The surface covered by this nanobody is a mostly helical patch on a phage head-tail connector protein. It runs from the target's N-terminus across a group of nonpolar side chains, flanked by a positively charged lysine and arginine.

Target sequence: MDMIELFKASVPEENSEELIMQYLDTAQSIILAHRFPFGTDRTEVEPQYKGLQLRIAIDLYNKRGAEGEKAHSENGVSRTYESSWVSQQLLDEIVPKAEVL

Starting nanobody: QVQLQESGGGLVQAGGSLRLSCAASRSLDGLLTMNWYRQPPGMQRELVATIDFDGNIDYADSVKGRFTISRDRARNTVYLQMNSLKPEDTGVYYCNADLAVPGVPGPVDYWGQGTQVTVSS

Folding the sequences together gives this model.
Amino acid sequence: MDMIELFKASVPEENSEELIMQYLDTAQSIILAHRFPFGTDRTEVEPQYKGLQLRIAIDLYNKRGAEGEKAHSENGVSRTYESSWVSQQLLDEIVPKAEVL
Amino acid sequence: QVQLQESGGGLVQAGGSLRLSCAASRSLDGLLTMNWYRQPPGMQRELVATIDFDGNIDYADSVKGRFTISRDRARNTVYLQMNSLKPEDTGVYYCNADLAVPGVPGPVDYWGQGTQVTVSS
Repeated sequence: MDMIELFKASVPEENSEELIMQYLDTAQSIILAHRFPFGTDRTEVEPQYKGLQLRIAIDLYNKRGAEGEKAHSENGVSRTYESSWVSQQLLDEIVPKAEVL
Repeated sequence: QVQLQESGGGLVQAGGSLRLSCAASRSLDGLLTMNWYRQPPGMQRELVATIDFDGNIDYADSVKGRFTISRDRARNTVYLQMNSLKPEDTGVYYCNADLAVPGVPGPVDYWGQGTQVTVSS
């Protein structure tokens, strides 16, 4: 079973694997940025963060419908806005780490 | 609903070994990670080892080279082999499973009751 199948188990109404992958990739980027604030060569989250990746991806997916209704008025702040749409409780699970690789 | 039950804890002298087991009450369909945490006396619970759904493994720095996590899918069990034990390894060891459960929005964490490990000097 892969992450797309795990996402579909939680969100059975979404059939677009391309869209699912976009949310999973976004969640991964958010985790890596918070985990390694000084940068990293990693392209995947550590095993311990795979559950959080799925949680963040689902959180973003669920809030996207509300964002879609507001998007025309908030175009200039979308980068900052995406980060602020993730529940702080989920972001608080990420323990910052310095990595020299 | 999934129930997790740890076993294999006990008292051991420094340099000794213990093997912890965590048995799940049923098959873990939708598993994301199986984890071992520990809570030293008077301290916060800390992650010790993780095995994800692909079998990728990660360890806390303090246990690398001494502890080994493994999974028996047929028995729905995860193990923690603890070698070269130190007094600093003393604590309650908890099993944790994180699952994507059909019909539940978002993954669900399941926790065992814990098993005491005491390492005497």

Residues are numbered sequentially along each chain, without an antibody numbering scheme. All structures here come from models, and all binding effects are predicted from them rather than measured. Each mutant is made from, and compared with, the best design so far, called the incumbent. CDR1, CDR2 and CDR3 are the nanobody's binding loops.

## Mutant 1

Q: What does the swap P107E do in CDR3?

A: It is expected to reduce affinity sharply. Binder Pro107 rests against target Leu54 and Arg55, and its backbone hydrogen-bonds to that arginine. Glutamate offers a complementary charge, yet the mutant cannot be placed reliably, suggesting that proline's shape matters more.

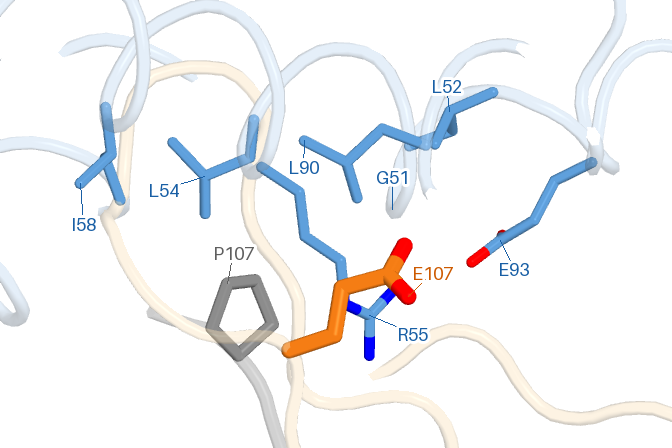
P107E near target Leu54, Arg55 and Ile58, with the old side chain gray, the new one orange and target residues blue. Only one of the repeated predictions is pictured each time, with dashes for its possible hydrogen bonds; the text goes by what most predictions agree on, which may be fewer bonds.

## Mutant 2

Q: How does G103L, also in CDR3, fare?

A: The predicted loss is large. Binder Gly103 only grazes target Ala9, so lost contacts hardly explain it. The loop may need glycine's small size or backbone freedom.

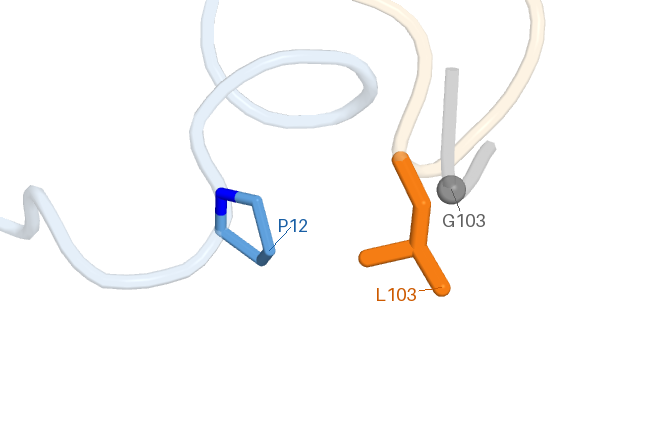
G103L beside target Pro12.

## Mutant 3

Q: What about N56T in CDR2 with G103A in CDR3?

A: This is expected to be a much weaker binder. Binder Asn56 lies against target Pro47, but no dependable arrangement emerges after the swaps. Even alanine may be too much at position 103, though the threonine could also be responsible.

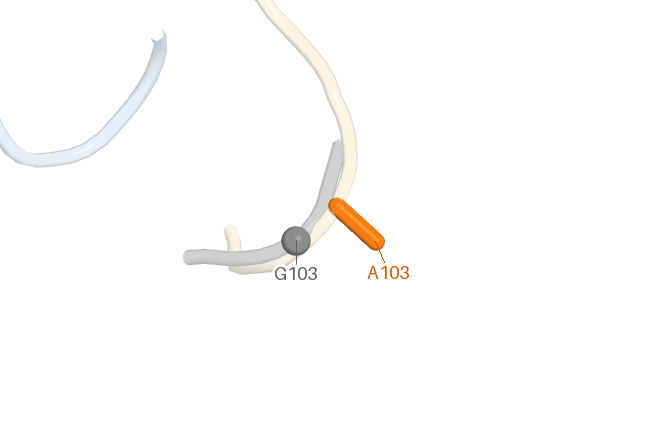
G103A, with no target residue near enough to show.

## Mutant 4

Q: What follows from D98N, A100G and P102Y in CDR3?

A: The predicted effect is strongly negative. Binder Asp98 forms a salt bridge with target Arg55, while binder Ala100 meets target Leu6. The swaps remove that charge and that methyl group, along with a proline that may shape the loop.

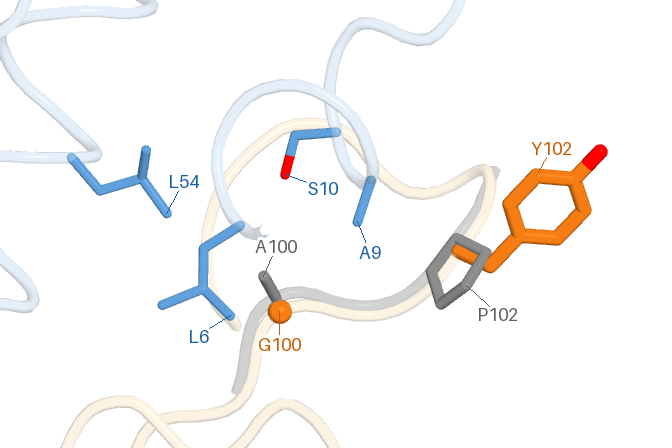
P102Y and A100G near target Leu6, Ala9 and Ser10.

## Mutant 5

Q: How does G30Y in CDR1 combine with V101L and P107I in CDR3?

A: A large loss is predicted. Binder Gly30 and Val101 scarcely reach the target, whereas Pro107 is well seated against it. Replacing the proline is a plausible cause, but the mutant yields no trustworthy complex to inspect.

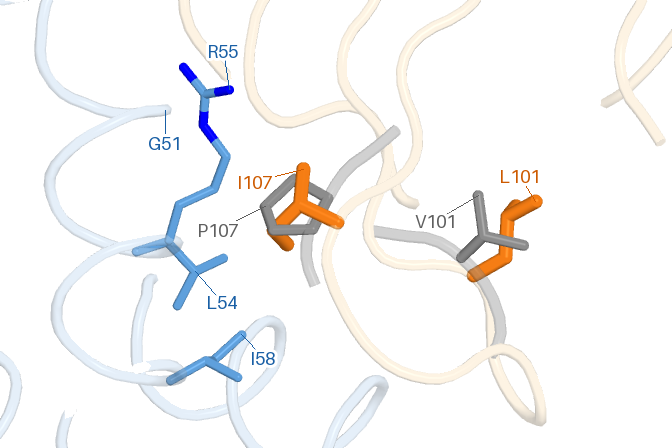
P107I and V101L with target Leu54, Arg55 and Ile58.

## Mutant 6

Q: What happens with N56Q in CDR2 plus D98F and V108I in CDR3?

A: Together they are expected to reduce affinity greatly. Phenylalanine cannot replace the salt bridge from binder Asp98 to target Arg55. The other swaps, near target Pro47 and Arg55, are chemically milder but may contribute.

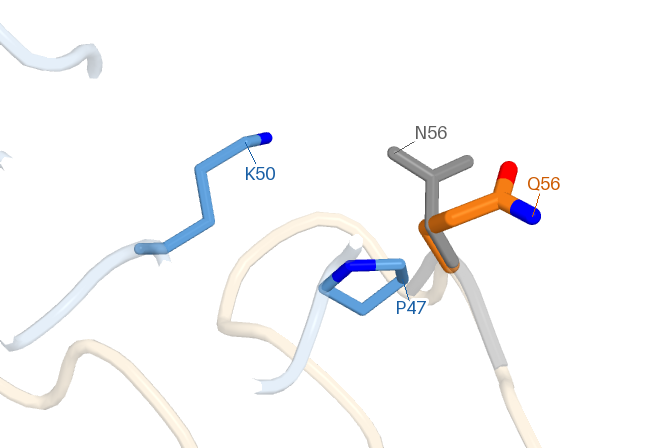
N56Q near target Pro47 and Lys50.

## Mutant 7

Q: And N56D in CDR2 with D109S in CDR3?

A: A much weaker binder is expected. Binder Asp109 also pairs with target Arg55, and serine lacks the charge to do so. That cost cannot be separated here from the effect of a new acid near target Pro47.

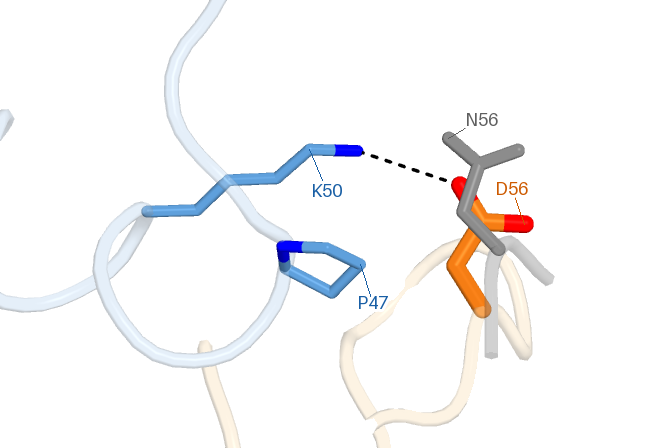
N56D beside target Pro47 and Lys50.

## Mutant 8

Q: What comes of F53V in CDR2 with D98Y and P107T in CDR3?

A: The result is a steep predicted loss. Binder Phe53 spreads across target Met1, Asp2, Met3, Leu6 and Lys50, an area valine is probably too small to cover. The other swaps alter partners of target Arg55, so the damage may be shared.

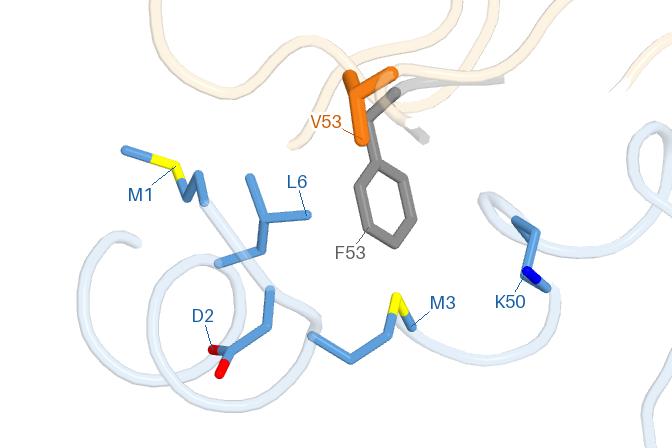
F53V among target Met1, Asp2, Met3, Leu6 and Lys50.

## Mutant 9

Q: How do D52Q and D58P in CDR2 work with D109E in CDR3?

A: Their predicted effect is heavily negative. Binder Asp52 touches target Pro47 and forms a salt bridge with target Lys50, which neutral glutamine cannot reproduce. Proline may also strain the backbone, and glutamate keeps its position's charge but changes its reach.

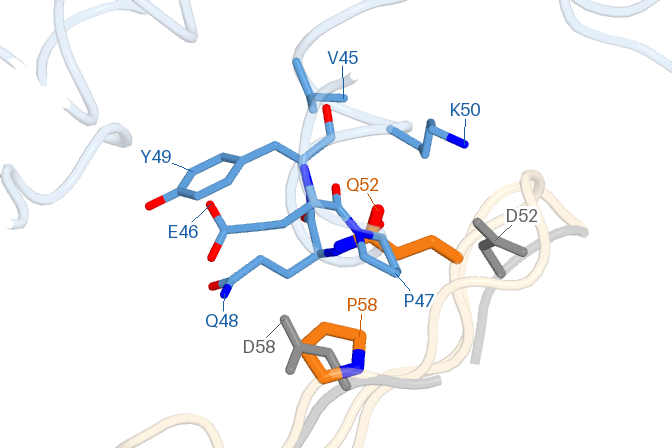
D52Q and D58P around target Glu46, Pro47, Gln48 and Lys50.

## Mutant 10

Q: What if CDR2 takes D52L, D54S and N56D?

A: These swaps are expected to reduce affinity severely, leaving the starting design as the incumbent. Binder Asp54 only skims target Met1, so removing the salt bridge to target Lys50 at binder position 52 seems a likelier cause.

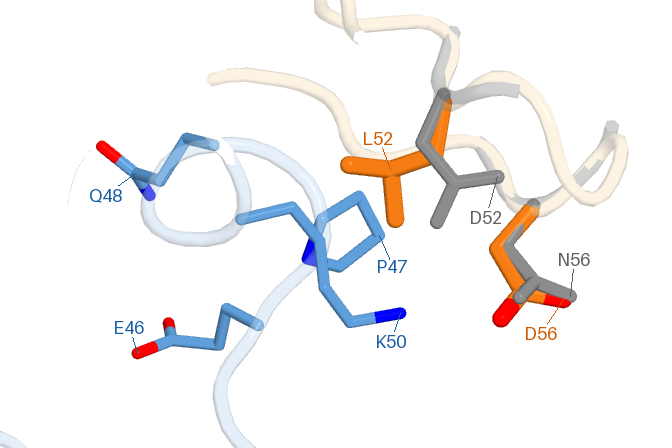
D52L and N56D near target Pro47 and Lys50.

## Mutant 11

Q: What does N56D in CDR2 do alongside P105Q in CDR3?

A: The pair is expected to enhance affinity, and both swaps are carried forward. Binder Pro105 hardly reaches target Ser10, whereas glutamine lies against target Ile58 and hydrogen-bonds to target Asn62. Binder position 56 loosens its contact with target Pro47. The longer, polar glutamine probably supplies the gain, though neither swap is tested alone.

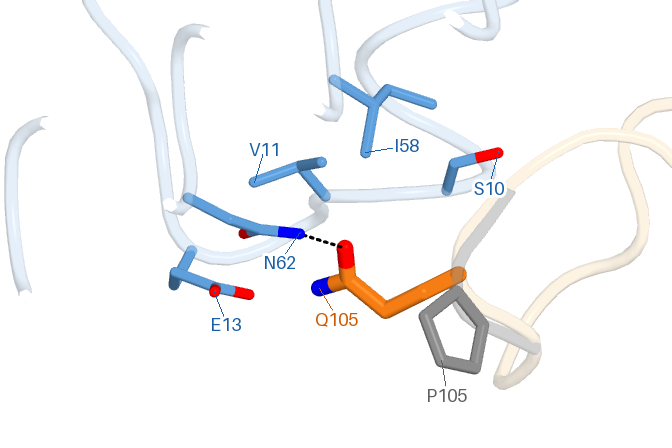
P105Q with target Ser10, Ile58 and Asn62.

## Mutant 12

Q: How does D58F in CDR2 fare?

A: It is expected to be a stronger binder and becomes the incumbent. Binder Asp58 touches target Pro47 but sits near the like charge of target Glu46. Phenylalanine covers target Pro47 and Gln48, so it probably both relieves repulsion and improves packing.

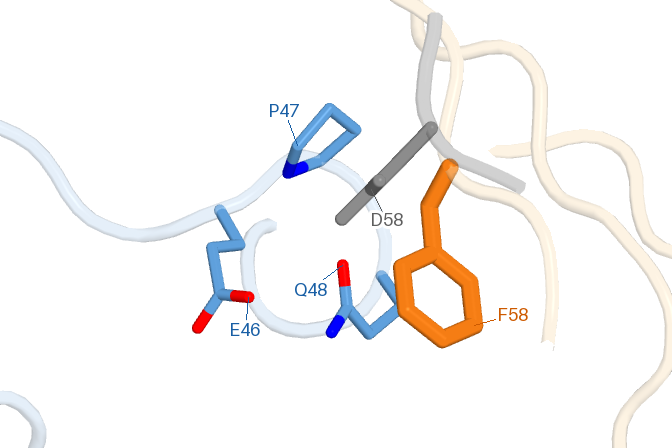
D58F beside target Glu46, Pro47 and Gln48.

## Mutant 13

Q: What is the effect of L32M in CDR1?

A: The predicted loss is large. In the incumbent, binder Leu32 nestles among target Met3, Leu6, Gly51 and Leu54. Methionine is also nonpolar, yet gives no reliable placement, suggesting that this spot prefers leucine's branched shape.

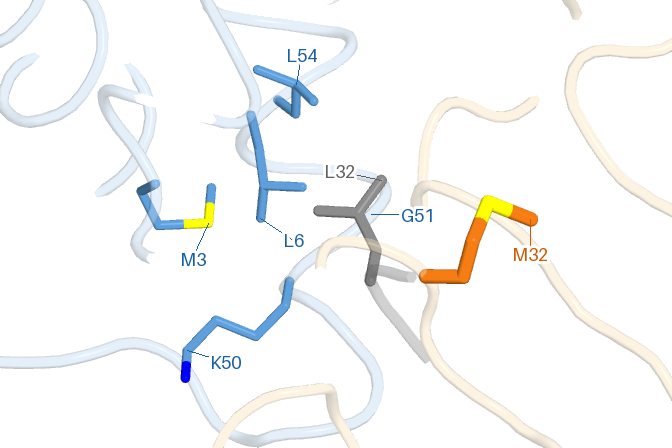
L32M among target Met3, Leu6, Gly51 and Leu54.

## Mutant 14

Q: What about F53L and F58D in CDR2 with Q105L in CDR3?

A: The predicted effect is negative. Binder Leu53 loses phenylalanine's contacts with target Met1 and Leu6, and binder Asp58 again sits near target Glu46. Binder Leu105 retains target Ile58 but gives up target Val11 and the hydrogen bond to Asn62. New links elsewhere, including a salt bridge from binder Asp54 to target Lys50, apparently do not compensate.

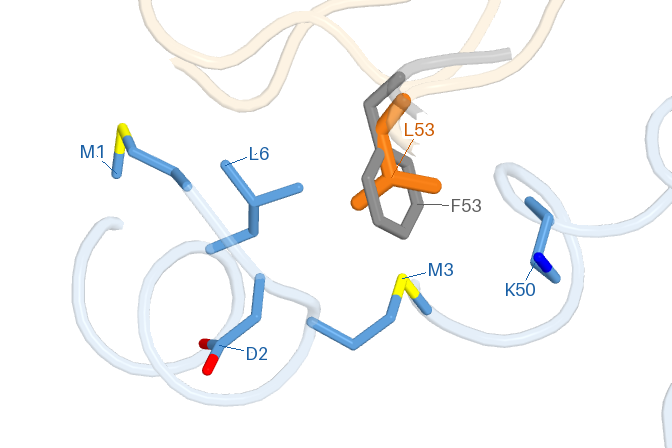
F53L with target Met1, Met3, Leu6 and Lys50.

## Mutant 15

Q: What follows from G30K, D52G and G106T, one in each loop?

A: This mutant is expected to be a far weaker binder. The original glycines make only glancing contacts, while binder Asp52 pairs with target Lys50. Losing that pair is a reasonable suspect, although no credible complex is available to confirm it.

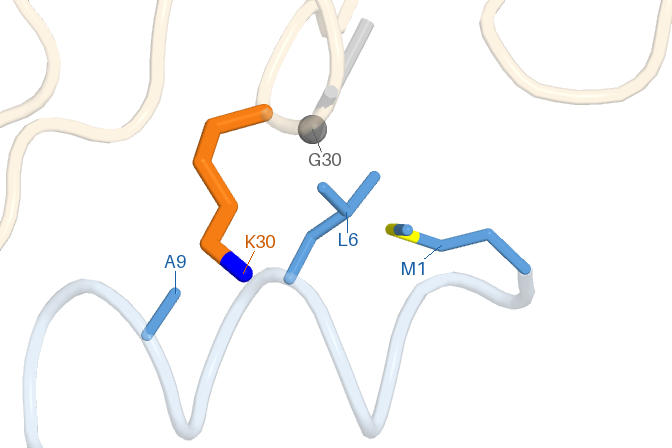
G30K near target Met1, Leu6 and Ala9.

## Mutant 16

Q: How does G30Y in CDR1 combine with L99I and G106M in CDR3?

A: There is a predicted gain, and all three swaps enter the incumbent. Where the glycines offer little, binder Tyr30 covers target Met1, Leu6 and Ala9, and binder Met106 lies along target Arg55, Ile58 and Asp59. Binder Ile99, like the leucine it replaces, makes no consistent contact.

Elsewhere, binder Gly103 gains a backbone hydrogen bond to target Ala9, while binder Leu32 and Gln105 let go of target Met3 and Ile58, respectively. Filling unused space probably helps, but no single swap can be credited.

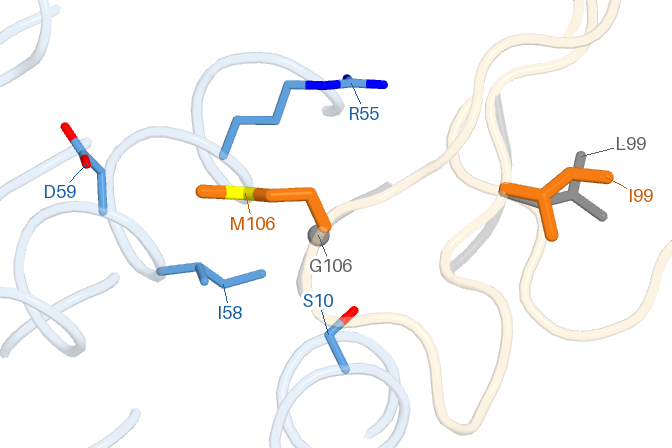
G106M and L99I with target Arg55, Ile58 and Asp59.

## Mutant 17

Q: What do V104R and M106L do in CDR3?

A: Predicted affinity is essentially unchanged, so the incumbent stays. Binder Val104 only brushes target Ser10. Arginine adds a salt bridge to target Glu13 and backbone hydrogen bonds with target Ser10 and Asn62, but approaches the positive target Arg64. Binder Leu106 lacks methionine's contact with target Asp59, and binder Ala100 leaves target Leu6. The gains and costs may cancel.

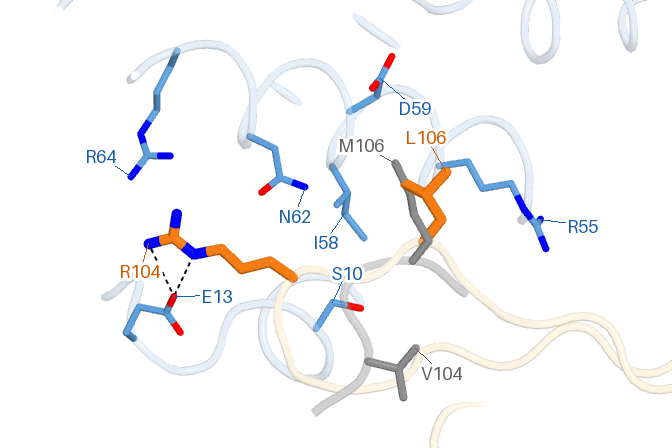
V104R and M106L near target Ser10, Glu13, Asp59, Asn62 and Arg64.

## Mutant 18

Q: What happens with F53Y and F58L in CDR2 plus A100S in CDR3?

A: They are expected to reduce affinity markedly. Binder Phe53 and Ala100 both touch target Leu6, where added hydroxyl groups may be costly to bury. Leucine may also cover target Pro47 and Gln48 less well, but the mutant's contacts are uncertain.

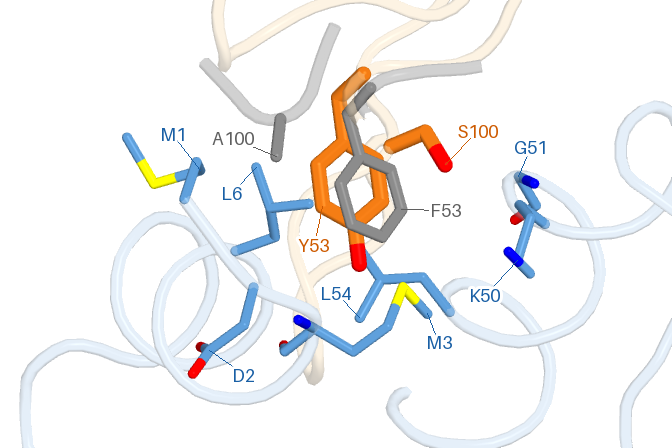
F53Y and A100S with target Met1, Met3, Leu6 and Leu54.

## Mutant 19

Q: How do L31T, D52G and P102L, one in each loop, fare?

A: The predicted effect is strongly negative. Binder positions 31 and 102 remain peripheral, while Gly52 loses aspartate's hold on target Pro47 and Lys50. Binder Asp54 and Asp56 now pair with that lysine, suggesting that nearby charge cannot replace a well-positioned Asp52.

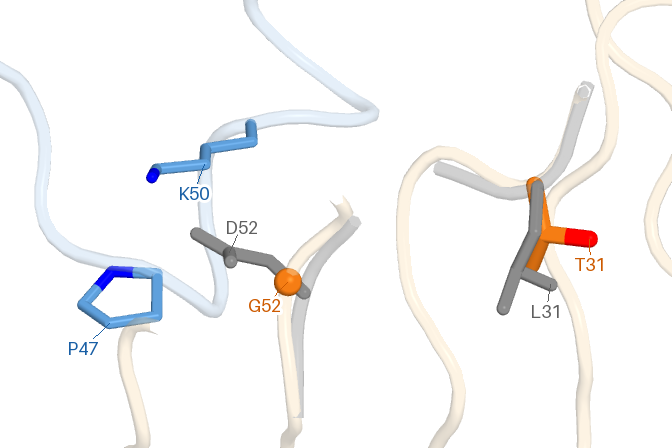
D52G and L31T with target Pro47 and Lys50.

## The best design

The best design is mutant 16, carrying G30Y, N56D, D58F, L99I, P105Q and G106M. It is expected to be a much stronger binder than the starting nanobody, and its interface is modelled with confidence.

Final nanobody: QVQLQESGGGLVQAGGSLRLSCAASRSLDYLLTMNWYRQPPGMQRELVATIDFDGDIFYADSVKGRFTISRDRARNTVYLQMNSLKPEDTGVYYCNADIAVPGVQMPVDYWGQGTQVTVSS

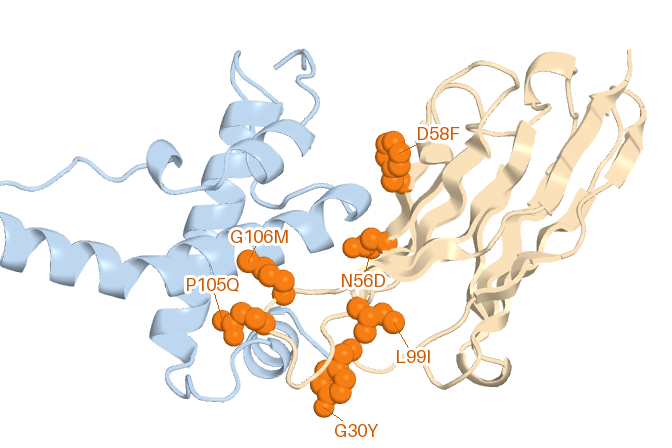
The whole final complex, with the target pale blue, the binder pale orange and side chains that differ from the start as orange spheres.

## What this target wants

The predictions favor a closely fitted nonpolar center, with binder Leu32 and Phe53 around target Leu6. Beside it, they favor acids facing the target's positive charges: binder Asp52 for target Lys50, and binder Asp98 and Asp109 for target Arg55. Every mutant replacing one of these acids brings a large predicted loss, although each carries other swaps too.

Around that center, the clearest preference is for phenylalanine over aspartate at binder position 58. The predictions also favor, in combination with other swaps, an aromatic Tyr30, a hydrogen-bonding Gln105 and a long nonpolar side chain at binder position 106.

They argue against placing an acid beside target Glu46, assuming that any nonpolar residue can stand in for binder Leu32, or replacing binder Gly103 and Pro107, which probably give CDR3 the shape this surface needs.